The target is a YdhG-like domain-containing protein.

Target sequence: MTIAETIDDYIAKQNTWQSEQLAEFRKLVLSNDAVQEAWKWSVPVFLVEGKLVCAMSTFKDHIKFNFFQGASLHDQAGLFNSGLDSKQHRSINTSTGEVIDWPKLQQLVDEATTYAKGA

Starting minibinder: SPEEEFDKIMDELEEEFISSVMDIAHKLLKKLLKNGEIKDDDEYNSKREFFWDKAEDAFDYIEKKLKKEFLKLV

The predicted pose of the binder on its target:
């Protein structure tokens, strides 16, 4: 099974609202042609030039978008709400009914991609 | 500066270190999930995040000790 098919299956097995949000995040991250998706640690992971950018996962009551170098990002919109005391990583936890600001999330992903390429 | 070069090298090494630790932790956690010692995917995800945090902490400790010794040489 290909990496893309594995990620398709991962997304499809979630609750409907989670599947929709994961599919949108995947599309958003892959809108940059330099980004590759991978399957690592039982979750979808996104890389640029072999370097970690971000990942996505689910819990029963929320979705997590994890940014491996989140502490080094400006995050102008203040989207990070989890992992705030971690050394490097930061995350966005979002629950059903919460509205994701996709344009601002795109800006954060673009910042993360640029940072990872420069690393 | 030598310090800046050290920091750049250690940033690259950190990702390799954490990824390697997590490859091992993932295999162990999947085994525990299969054996029923971890009850579900939520617990697996939580414990994976815990291991990630600890790997970051461990690398920070190693980096600080190595940096101290490196700066004595330069």
């Amino acid at each position: 099974m290909t990496i893309a098919e594995t990620i398709d299956d991962y997304i499809a097995k979630q609750n409907t609202w989670q599947s929709e949000q994961l599919a949108e995040f995947r599309k958003l991250v892959l809108s940059n042609d330099a980004v590759q998706e991978a399957w690592k640690w039982s979750v979808p992971v996104f890389l640029v030039e072999g370097k970690l950018v971000c990942a996505m996962s689910t819990f029963k009551d929320h979705i997590k978008f994890n940014f491996f170098q989140g502490a080094s990002l400006h995050d102008q919109a203040g989207l990070f709400n989890s992992g705030l005391d971690s050394k490097q990583h930061r995350s966005i936890n979002t629950s059903t009914g919460e509205v994701i600001d996709w344009p601002k999330l795109q800006q954060l992903v673009d910042e993360a991609t640029t940072y990872a390429k420069g690393a | 500066s030598p310090e800046e070069e050290f920091d750049k090298i250690m940033d690259e090494l950190e990702e390799e270190f954490i990824s390697s630790v997590m490859d091992i932790a993932h295999k162990l956690l999947k085994k525990l999930l299969k054996n029923g010692e971890i009850k579900d995917d939520d617990e697996y995800n939580s414990k994976r995040e815990f291991f990630w945090d600890k790997a970051e902490d461990a690398f920070d400790y190693i980096e600080k000790k190595l940096k101290k010794e490196f700066l004595k040489l330069v």

All structures and binding effects here are computed predictions, not experimental measurements.

## Step 1: Four mutations along helix 2

The binder changes Tyr44 to Leu, Arg48 to Gln, Glu56 to Ser and Asp60 to Ile. Tyr44 and Arg48 hydrogen-bond to the backbone of the target's Trp41. Glu56 bonds to the target's loop backbone from Lys87 to His89, and Asp60 forms a salt bridge with that lysine.

The variant ranks lower, so the starting design remains the reference. Gln48 preserves arginine's contacts, but Leu44, Ser56 and Ile60 give up their polar ones. The likely cost is leaving the target's loops without partners.

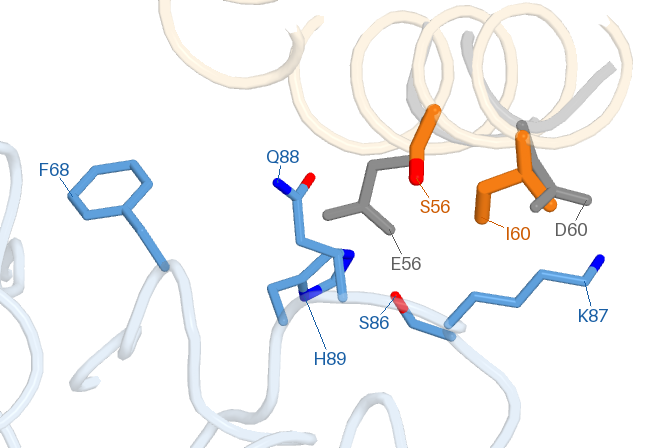
Glu56 to Ser and Asp60 to Ile near the target's Ser86 to His89, with old side chains gray, new ones orange and target residues blue. The close-ups each come from a single predicted structure, whose polar contacts are dashed; the discussion ignores those that don't recur across predictions.

## Step 2: Positions 12, 49, 59 and 64

The binder's mutations are Glu12 to Asn, Glu49 to Asp, Phe59 to Tyr and Lys64 to Asp. Glu12 and Phe59 have no lasting target contact. Glu49 pairs with the target's Lys64, while the binder's own Lys64 sits near the target's Lys87.

This set is predicted to improve binding, and all four mutations enter the reference. Asp49 keeps the salt bridge, and the other new residues make no persistent contact. Removing repulsion between neighboring lysines is a plausible explanation, though that mutation is not tested alone.

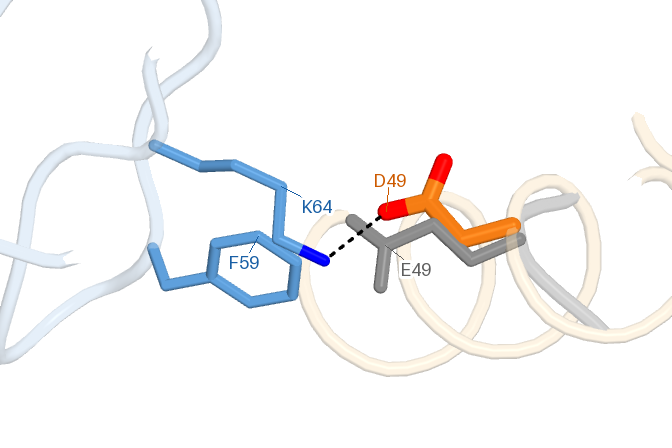
Glu49 to Asp beside the target's Phe59 and Lys64.

## Step 3: Positions 14, 15, 52 and 63

Glu14 goes to Phe, Glu15 to Leu, Trp52 to Phe and Glu63 to Tyr. On helix 1, Glu14 touches the target's Gln88, and Glu15 its Lys51, Leu52 and Gln69. Trp52, on helix 2, meets the target's Trp41, Leu52, Phe68 and His89. Glu63 makes no regular contact.

The result is a better predicted binder and becomes the reference. Phe14 rests on the target's Gln88, Leu15 on Lys51 and Gln69, and Phe52 on Phe68 and His89, while Tyr63 stays clear. The binder's Ile18 now reaches the target's Phe68, and Asp11 bonds to its Tyr115. Nonpolar side chains probably suit this patch because they are easier to bury than glutamates.

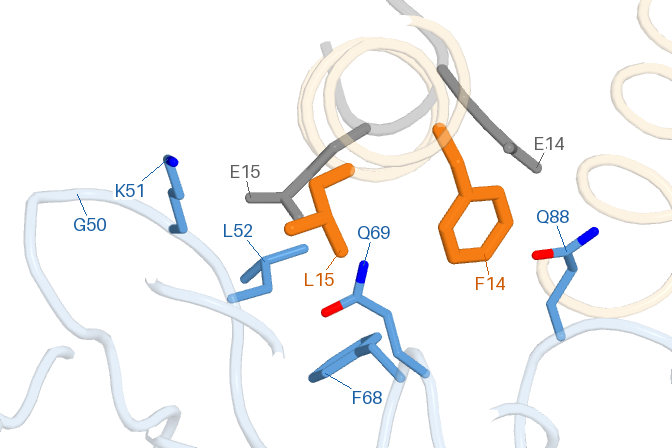
Glu15 to Leu and Glu14 to Phe near the target's Lys51, Leu52, Phe68, Gln69 and Gln88.

## Step 4: Positions 11, 49, 52 and 56

This step changes Asp11 to Asn, Asp49 to Glu, Phe52 to Trp and Glu56 to Asn. Asp11 bonds to the target's Tyr115, Asp49 grazes its Phe59 and Lys64, Phe52 meets its Phe68 and His89, and Glu56 bonds to its Ser86 and His89.

The variant scores about level with the reference, which is kept. Asn56 loses glutamate's hydrogen bonds, but Asn11 adds bonds to the target's Gln69 and Gln88, Glu49 bridges to its Lys64, and Trp52 extends to its Asn66. Gains and losses may cancel.

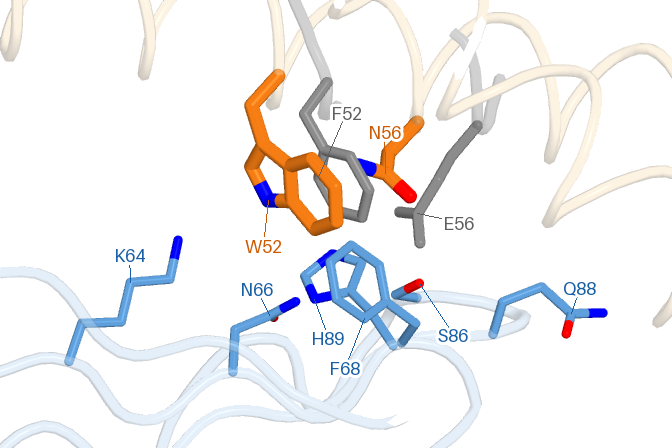
Phe52 to Trp and Glu56 to Asn near the target's Asn66, Phe68, Ser86 and His89.

## Step 5: The start of helix 2 and position 60

Asp42 becomes Trp, Tyr44 becomes Thr, Asn45 becomes Leu and Asp60 becomes Gln. Asp42 is now off the interface, and Asn45 only brushes the target's Thr58 and Phe59. Tyr44 contacts the target's Trp41 and Ser42, and Asp60 its Lys87 and Gln88.

The calculation strongly disfavors this combination. Trp42 and Leu45 reach the target's Phe59, and Gln60 keeps aspartate's contacts. Thr44, however, loses touch, and Arg48 no longer lies against the target's Trp41. Loosening the hold on that loop probably outweighs the added packing.

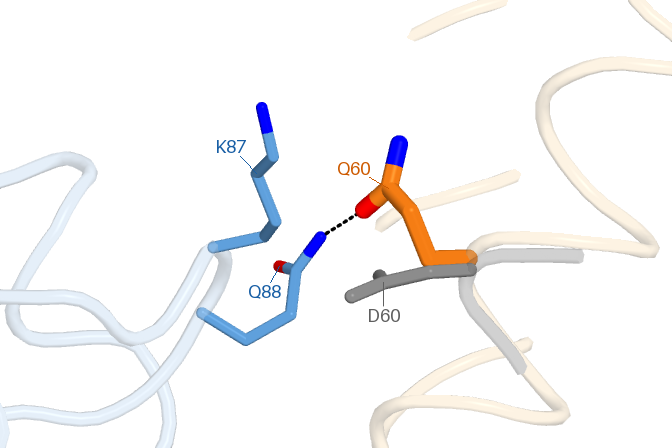
Asp60 to Gln beside the target's Lys87 and Gln88.

## Step 6: Positions 15, 18, 52 and 64

The binder swaps Leu15 to Val, Ile18 to Ser, Phe52 to Tyr and Asp64 to Asn. Leu15 lies against the target's Lys51 and Gln69, Ile18 and Phe52 share its Phe68, and Asp64 skims its Lys87.

This design scores far below the reference. Tyr52 retains the ring contacts, but Val15 loses the target's Lys51, and Ser18 and Asn64 touch nothing consistently. The smaller side chains on helix 1 likely leave the nonpolar patch poorly covered.

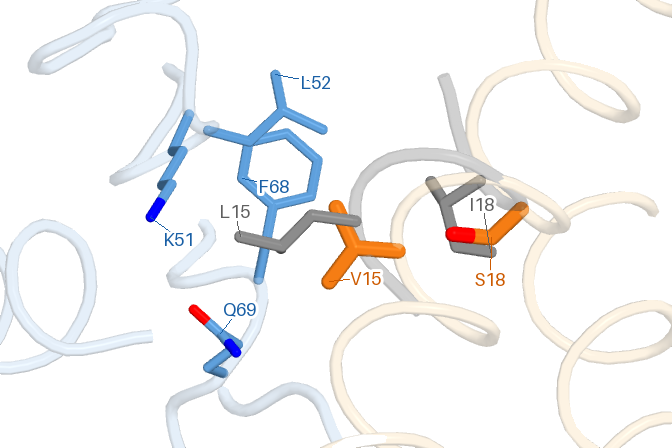
Leu15 to Val and Ile18 to Ser near the target's Lys51, Leu52, Phe68 and Gln69.

## Step 7: Positions 11, 14, 49 and 59

Here the mutations are Asp11 to Phe, Phe14 to Gln, Asp49 to Val and Tyr59 to Asn. Asp11 bonds to the target's Tyr115, Phe14 and Tyr59 both lean on its Gln88, and Asp49 is peripheral.

Together they are predicted to impair binding greatly. Phe11 touches the target's Gln69, Tyr115 and Ala119 but cannot make the hydrogen bond. Gln14 still meets the target's Gln88, Asn59 hardly does, and Val49 stays marginal. Removing the rings may unseat helix 1, since Ile18 also leaves the target's Phe68.

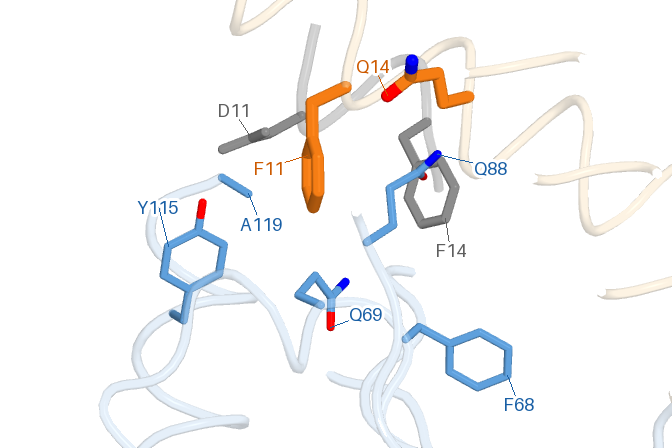
Asp11 to Phe and Phe14 to Gln near the target's Gln69, Gln88, Tyr115 and Ala119.

## Step 8: Helix 1 and position 49

Asp11 changes to Ser, Phe14 to Gln, Ser19 to Asp and Asp49 to Glu. Asp11 and Phe14 engage the target's Tyr115 and Gln88, respectively. Ser19 lightly touches its Lys40, Trp41 and Leu52, and Asp49 its Phe59 and Lys64.

The variant ranks much lower. Asp19 gains a salt bridge to the target's Lys40 and takes a hydrogen bond to Trp41, while Asp23 loses its own. Ser11 leaves the target's Tyr115, Gln14 shifts to its Leu52 and Gln69, and Glu49 meets its Phe59. The new polar contacts apparently do not replace the old ones.

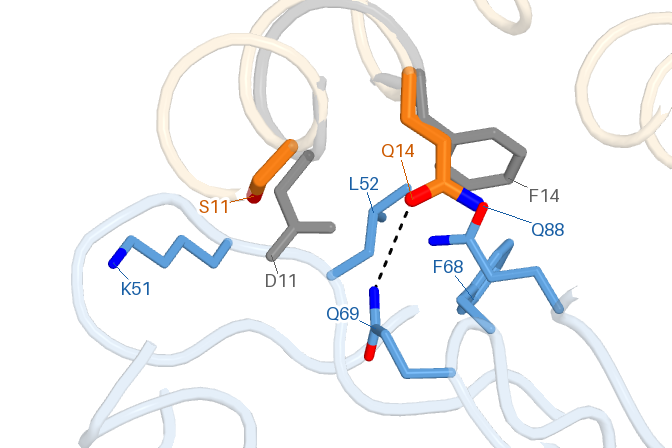
Phe14 to Gln and Asp11 to Ser near the target's Lys51, Leu52, Gln69 and Gln88, with the old binder laid onto the new pose.

## Step 9: Positions 14, 18, 22 and 60

This step takes Phe14 to Trp, Ile18 to Val, Met22 to Phe and Asp60 to Glu. In that order, the old residues contact the target's Gln88, Phe68, Trp41, and Lys87 with Gln88.

It yields a far poorer predicted binder. Trp14, Val18 and Phe22 all reach the target's Phe68, and Glu60 bonds to its Lys87 backbone. Yet Tyr44 loses its bond to the target's Trp41, and Arg48 its packing there. The bulkier rings may push the binder out of register.

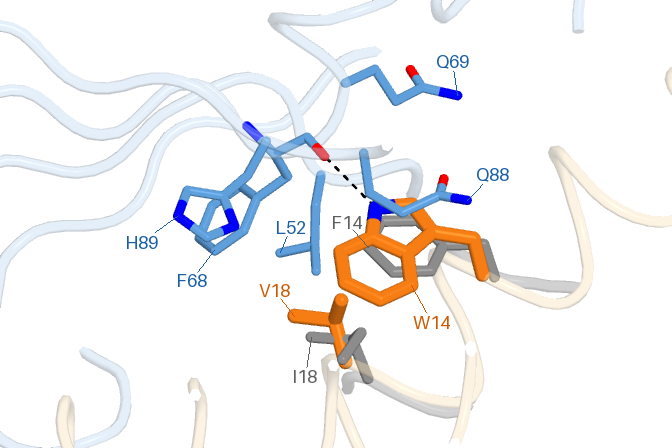
Phe14 to Trp and Ile18 to Val near the target's Leu52, Phe68 and Gln88.

## Step 10: Positions 15, 23, 42 and 48

Leu15 goes to Trp, Asp23 to Glu, Asp42 to Ser and Arg48 to His. Leu15 sits against the target's Lys51 and Gln69, Asp23 and Arg48 both bond to its Trp41, and Asp42 is free.

The design falls far below the reference in the ranking. Its placement is too uncertain to read contacts from. Crowding by Trp15 and disruption around the target's Trp41 are possible causes.

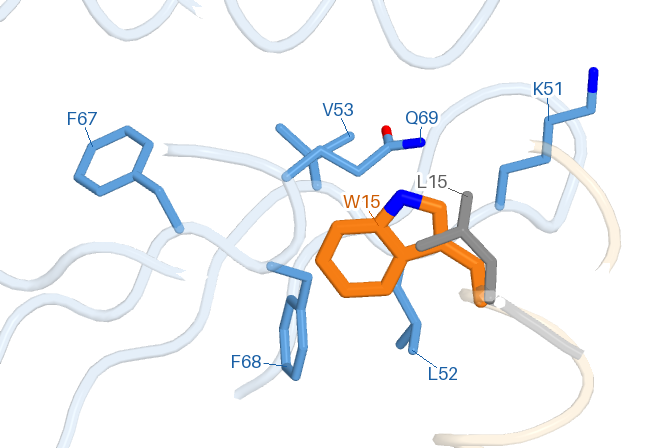
Leu15 to Trp near the target's Lys51, Leu52, Phe68 and Gln69, with the variant laid onto the reference pose.

## Step 11: Positions 11, 18, 56 and 59

The mutations are Asp11 to Met, Ile18 to Asn, Glu56 to Leu and Tyr59 to Asn. The old residues meet, respectively, the target's Tyr115, Phe68, loop around His89, and Gln88.

The calculation disfavors this variant. Met11 and Asn18 trade their partners for the target's Gln88, which Phe14 loses and Asn59 only grazes. Leu56 touches the target's His89 without hydrogen bonding. Putting a polar group at 18 and a nonpolar one at 56 probably mismatches both surfaces.

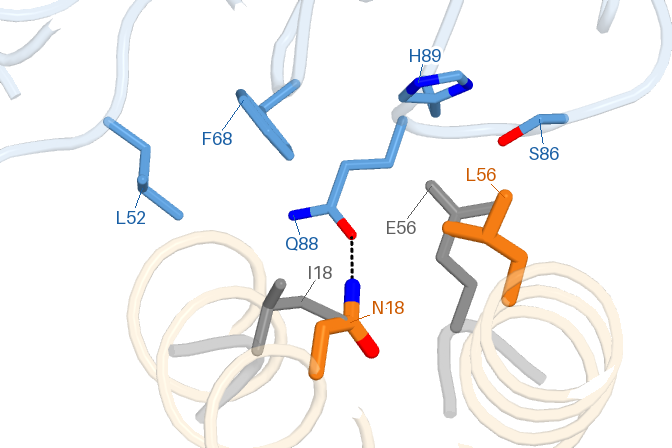
Glu56 to Leu and Ile18 to Asn near the target's Phe68, Ser86, Gln88 and His89.

## Step 12: The middle of helix 2

Asn45 becomes Pro, Arg48 becomes Phe, Asp49 becomes Glu and Asp53 becomes Thr. Arg48 lies along the target's Trp41 and bonds to its backbone, while the others make only glancing contacts.

A large drop in binding is predicted. Pro45 and Glu49 meet the target's Phe59, Glu49 bridges to its Lys64, and Thr53 is out of contact. Phe48 still touches the target's Trp41, but both it and Tyr44 now lack the backbone bond. That loss likely matters, and proline may also distort the helix.

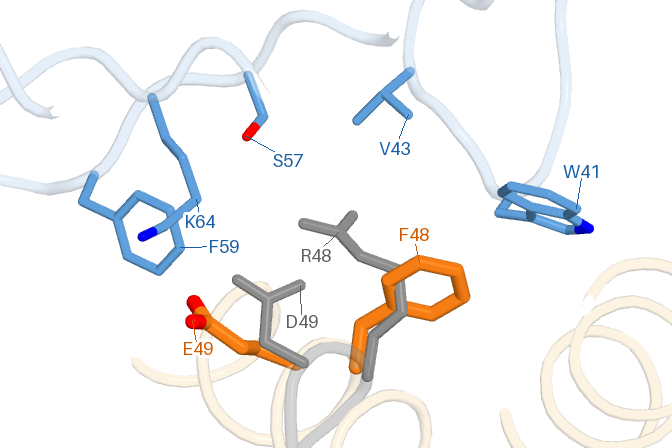
Arg48 to Phe and Asp49 to Glu near the target's Trp41, Phe59 and Lys64.

## Step 13: Positions 14, 19, 52 and 56

The binder changes Phe14 to Leu, Ser19 to Thr, Phe52 to Ala and Glu56 to Asp. Phe14 touches the target's Gln88, Ser19 brushes its Trp41, Phe52 covers its Phe68 and His89, and Glu56 bonds to its Ser86 and His89.

This one scores below the reference. Leu14 and Asp56 both engage the target's Lys87 and Gln88, and Thr19 settles on its Trp41. Ala52 scarcely reaches the target's His89, so the missing ring is a likely contributor.

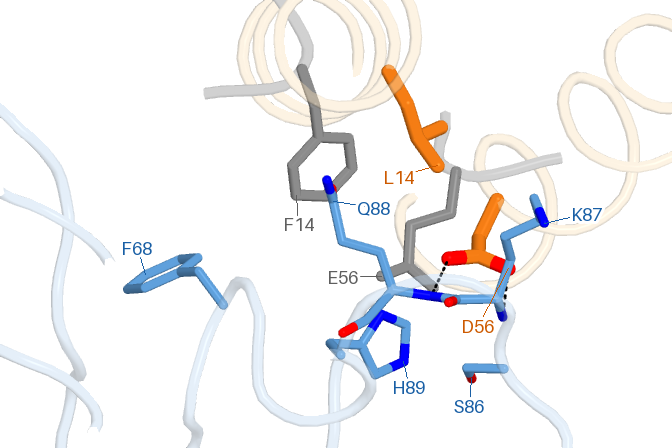
Glu56 to Asp and Phe14 to Leu near the target's Phe68 and Ser86 to His89.

## Step 14: Positions 19, 26, 52 and 56

Ser19 goes to Lys, His26 to Asn, Phe52 to Ser and Glu56 to Lys. Ser19 is near the target's Lys40, His26 rests on its Trp41, and Phe52 and Glu56 flank its His89.

The variant is a much poorer predicted binder, with no reliable placement. Beyond the loss of rings, the new lysines may be repelled by the target's Lys40 and Lys87.

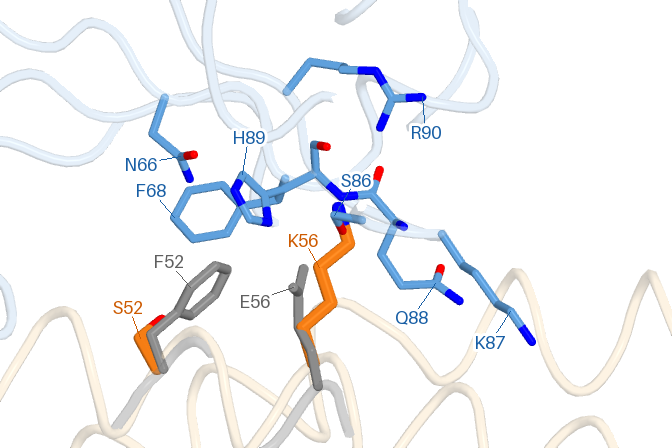
Glu56 to Lys and Phe52 to Ser near the target's Phe68 and Ser86 to Arg90, with the variant laid onto the reference pose.

## Step 15: Positions 22, 30, 46 and 52

Met22 changes to Gln, Lys30 to Gln, Ser46 to Met and Phe52 to Ala. Met22 contacts the target's Trp41, Lys30 skims its Ser42, Ser46 is free, and Phe52 meets its Phe68 and His89.

The design ranks lower. Gln22 stays on the target's Trp41, Gln30 bonds to its Ser42, and Met46 finds its Phe59, but Ala52 loses contact. Additions at the rim seem unable to offset a central gap.

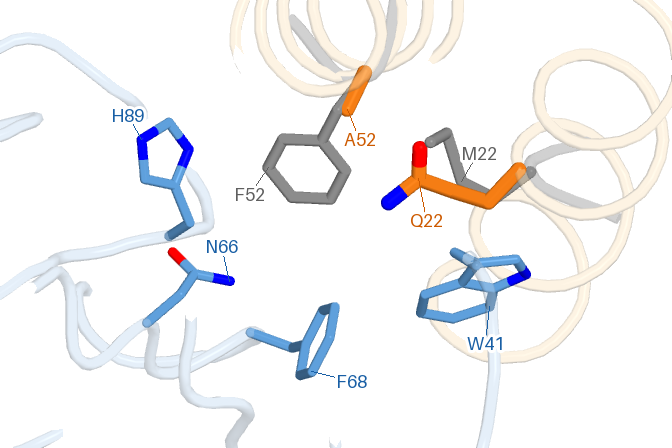
Phe52 to Ala and Met22 to Gln near the target's Trp41, Phe68 and His89.

## Step 16: Positions 42, 48, 56 and 60

The mutations are Asp42 to Asn, Arg48 to Glu, Glu56 to Asp and Asp60 to Ala. Asp42 is free, Arg48 holds the target's Trp41, and Glu56 and Asp60 bond to its Ser86 to His89 loop.

The calculation heavily disfavors the set, and no dependable pose emerges. Helix 2 may be losing its grip on both target loops at once.

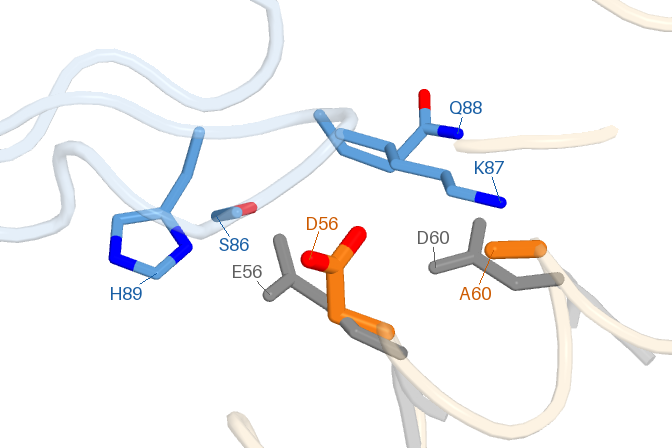
Glu56 to Asp and Asp60 to Ala near the target's Ser86 to His89, with the variant laid onto the reference pose.

## What the predictions favor

The best design is the one from step 3, which also carries the mutations of step 2. It ranks far above the start and has a confidently predicted interface.

Final sequence: SPEEEFDKIMDNLFLEFISSVMDIAHKLLKKLLKNGEIKDDDEYNSKRDFFFDKAEDAYDYIYDKLKKEFLKLV

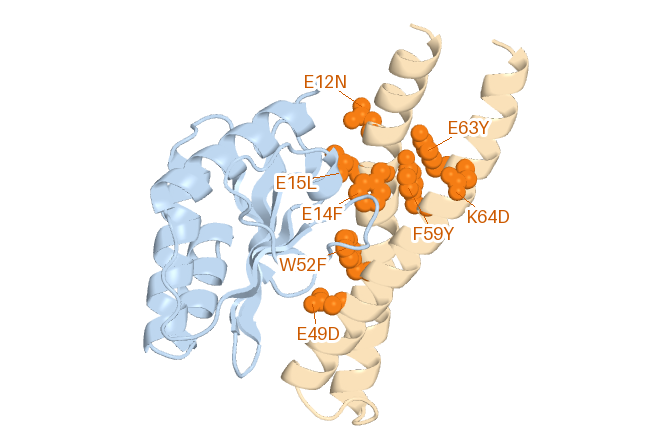
The final complex, with the target pale blue, the binder pale orange and side chains that differ from the start as orange spheres.

Because mutations come in groups, preferences at single positions are inferences. In the center, the predictions favor nonpolar cover from the binder's Phe14, Leu15 and Ile18, against the target's Gln88, Lys51, Gln69 and Phe68. Position 52 suits an aromatic ring facing the target's Phe68 and His89, with Phe or Trp both workable.

The target's Trp41 calls for packing from Met22, His26 and Arg48, plus hydrogen bonds from Asp23, Tyr44 and Arg48. Its Ser86 to His89 loop favors polar or acidic partners at 56 and 60, with Tyr59 alongside and no lysine at 64. A hydrogen-bonding Asp or Asn at 11 suits the target's Tyr115.

The calculations argue against small or polar replacements in the nonpolar patch, extra bulk on helix 1, positive charge near the target's lysines, and trading the hydrogen bonds to its Trp41 for contacts at the rim.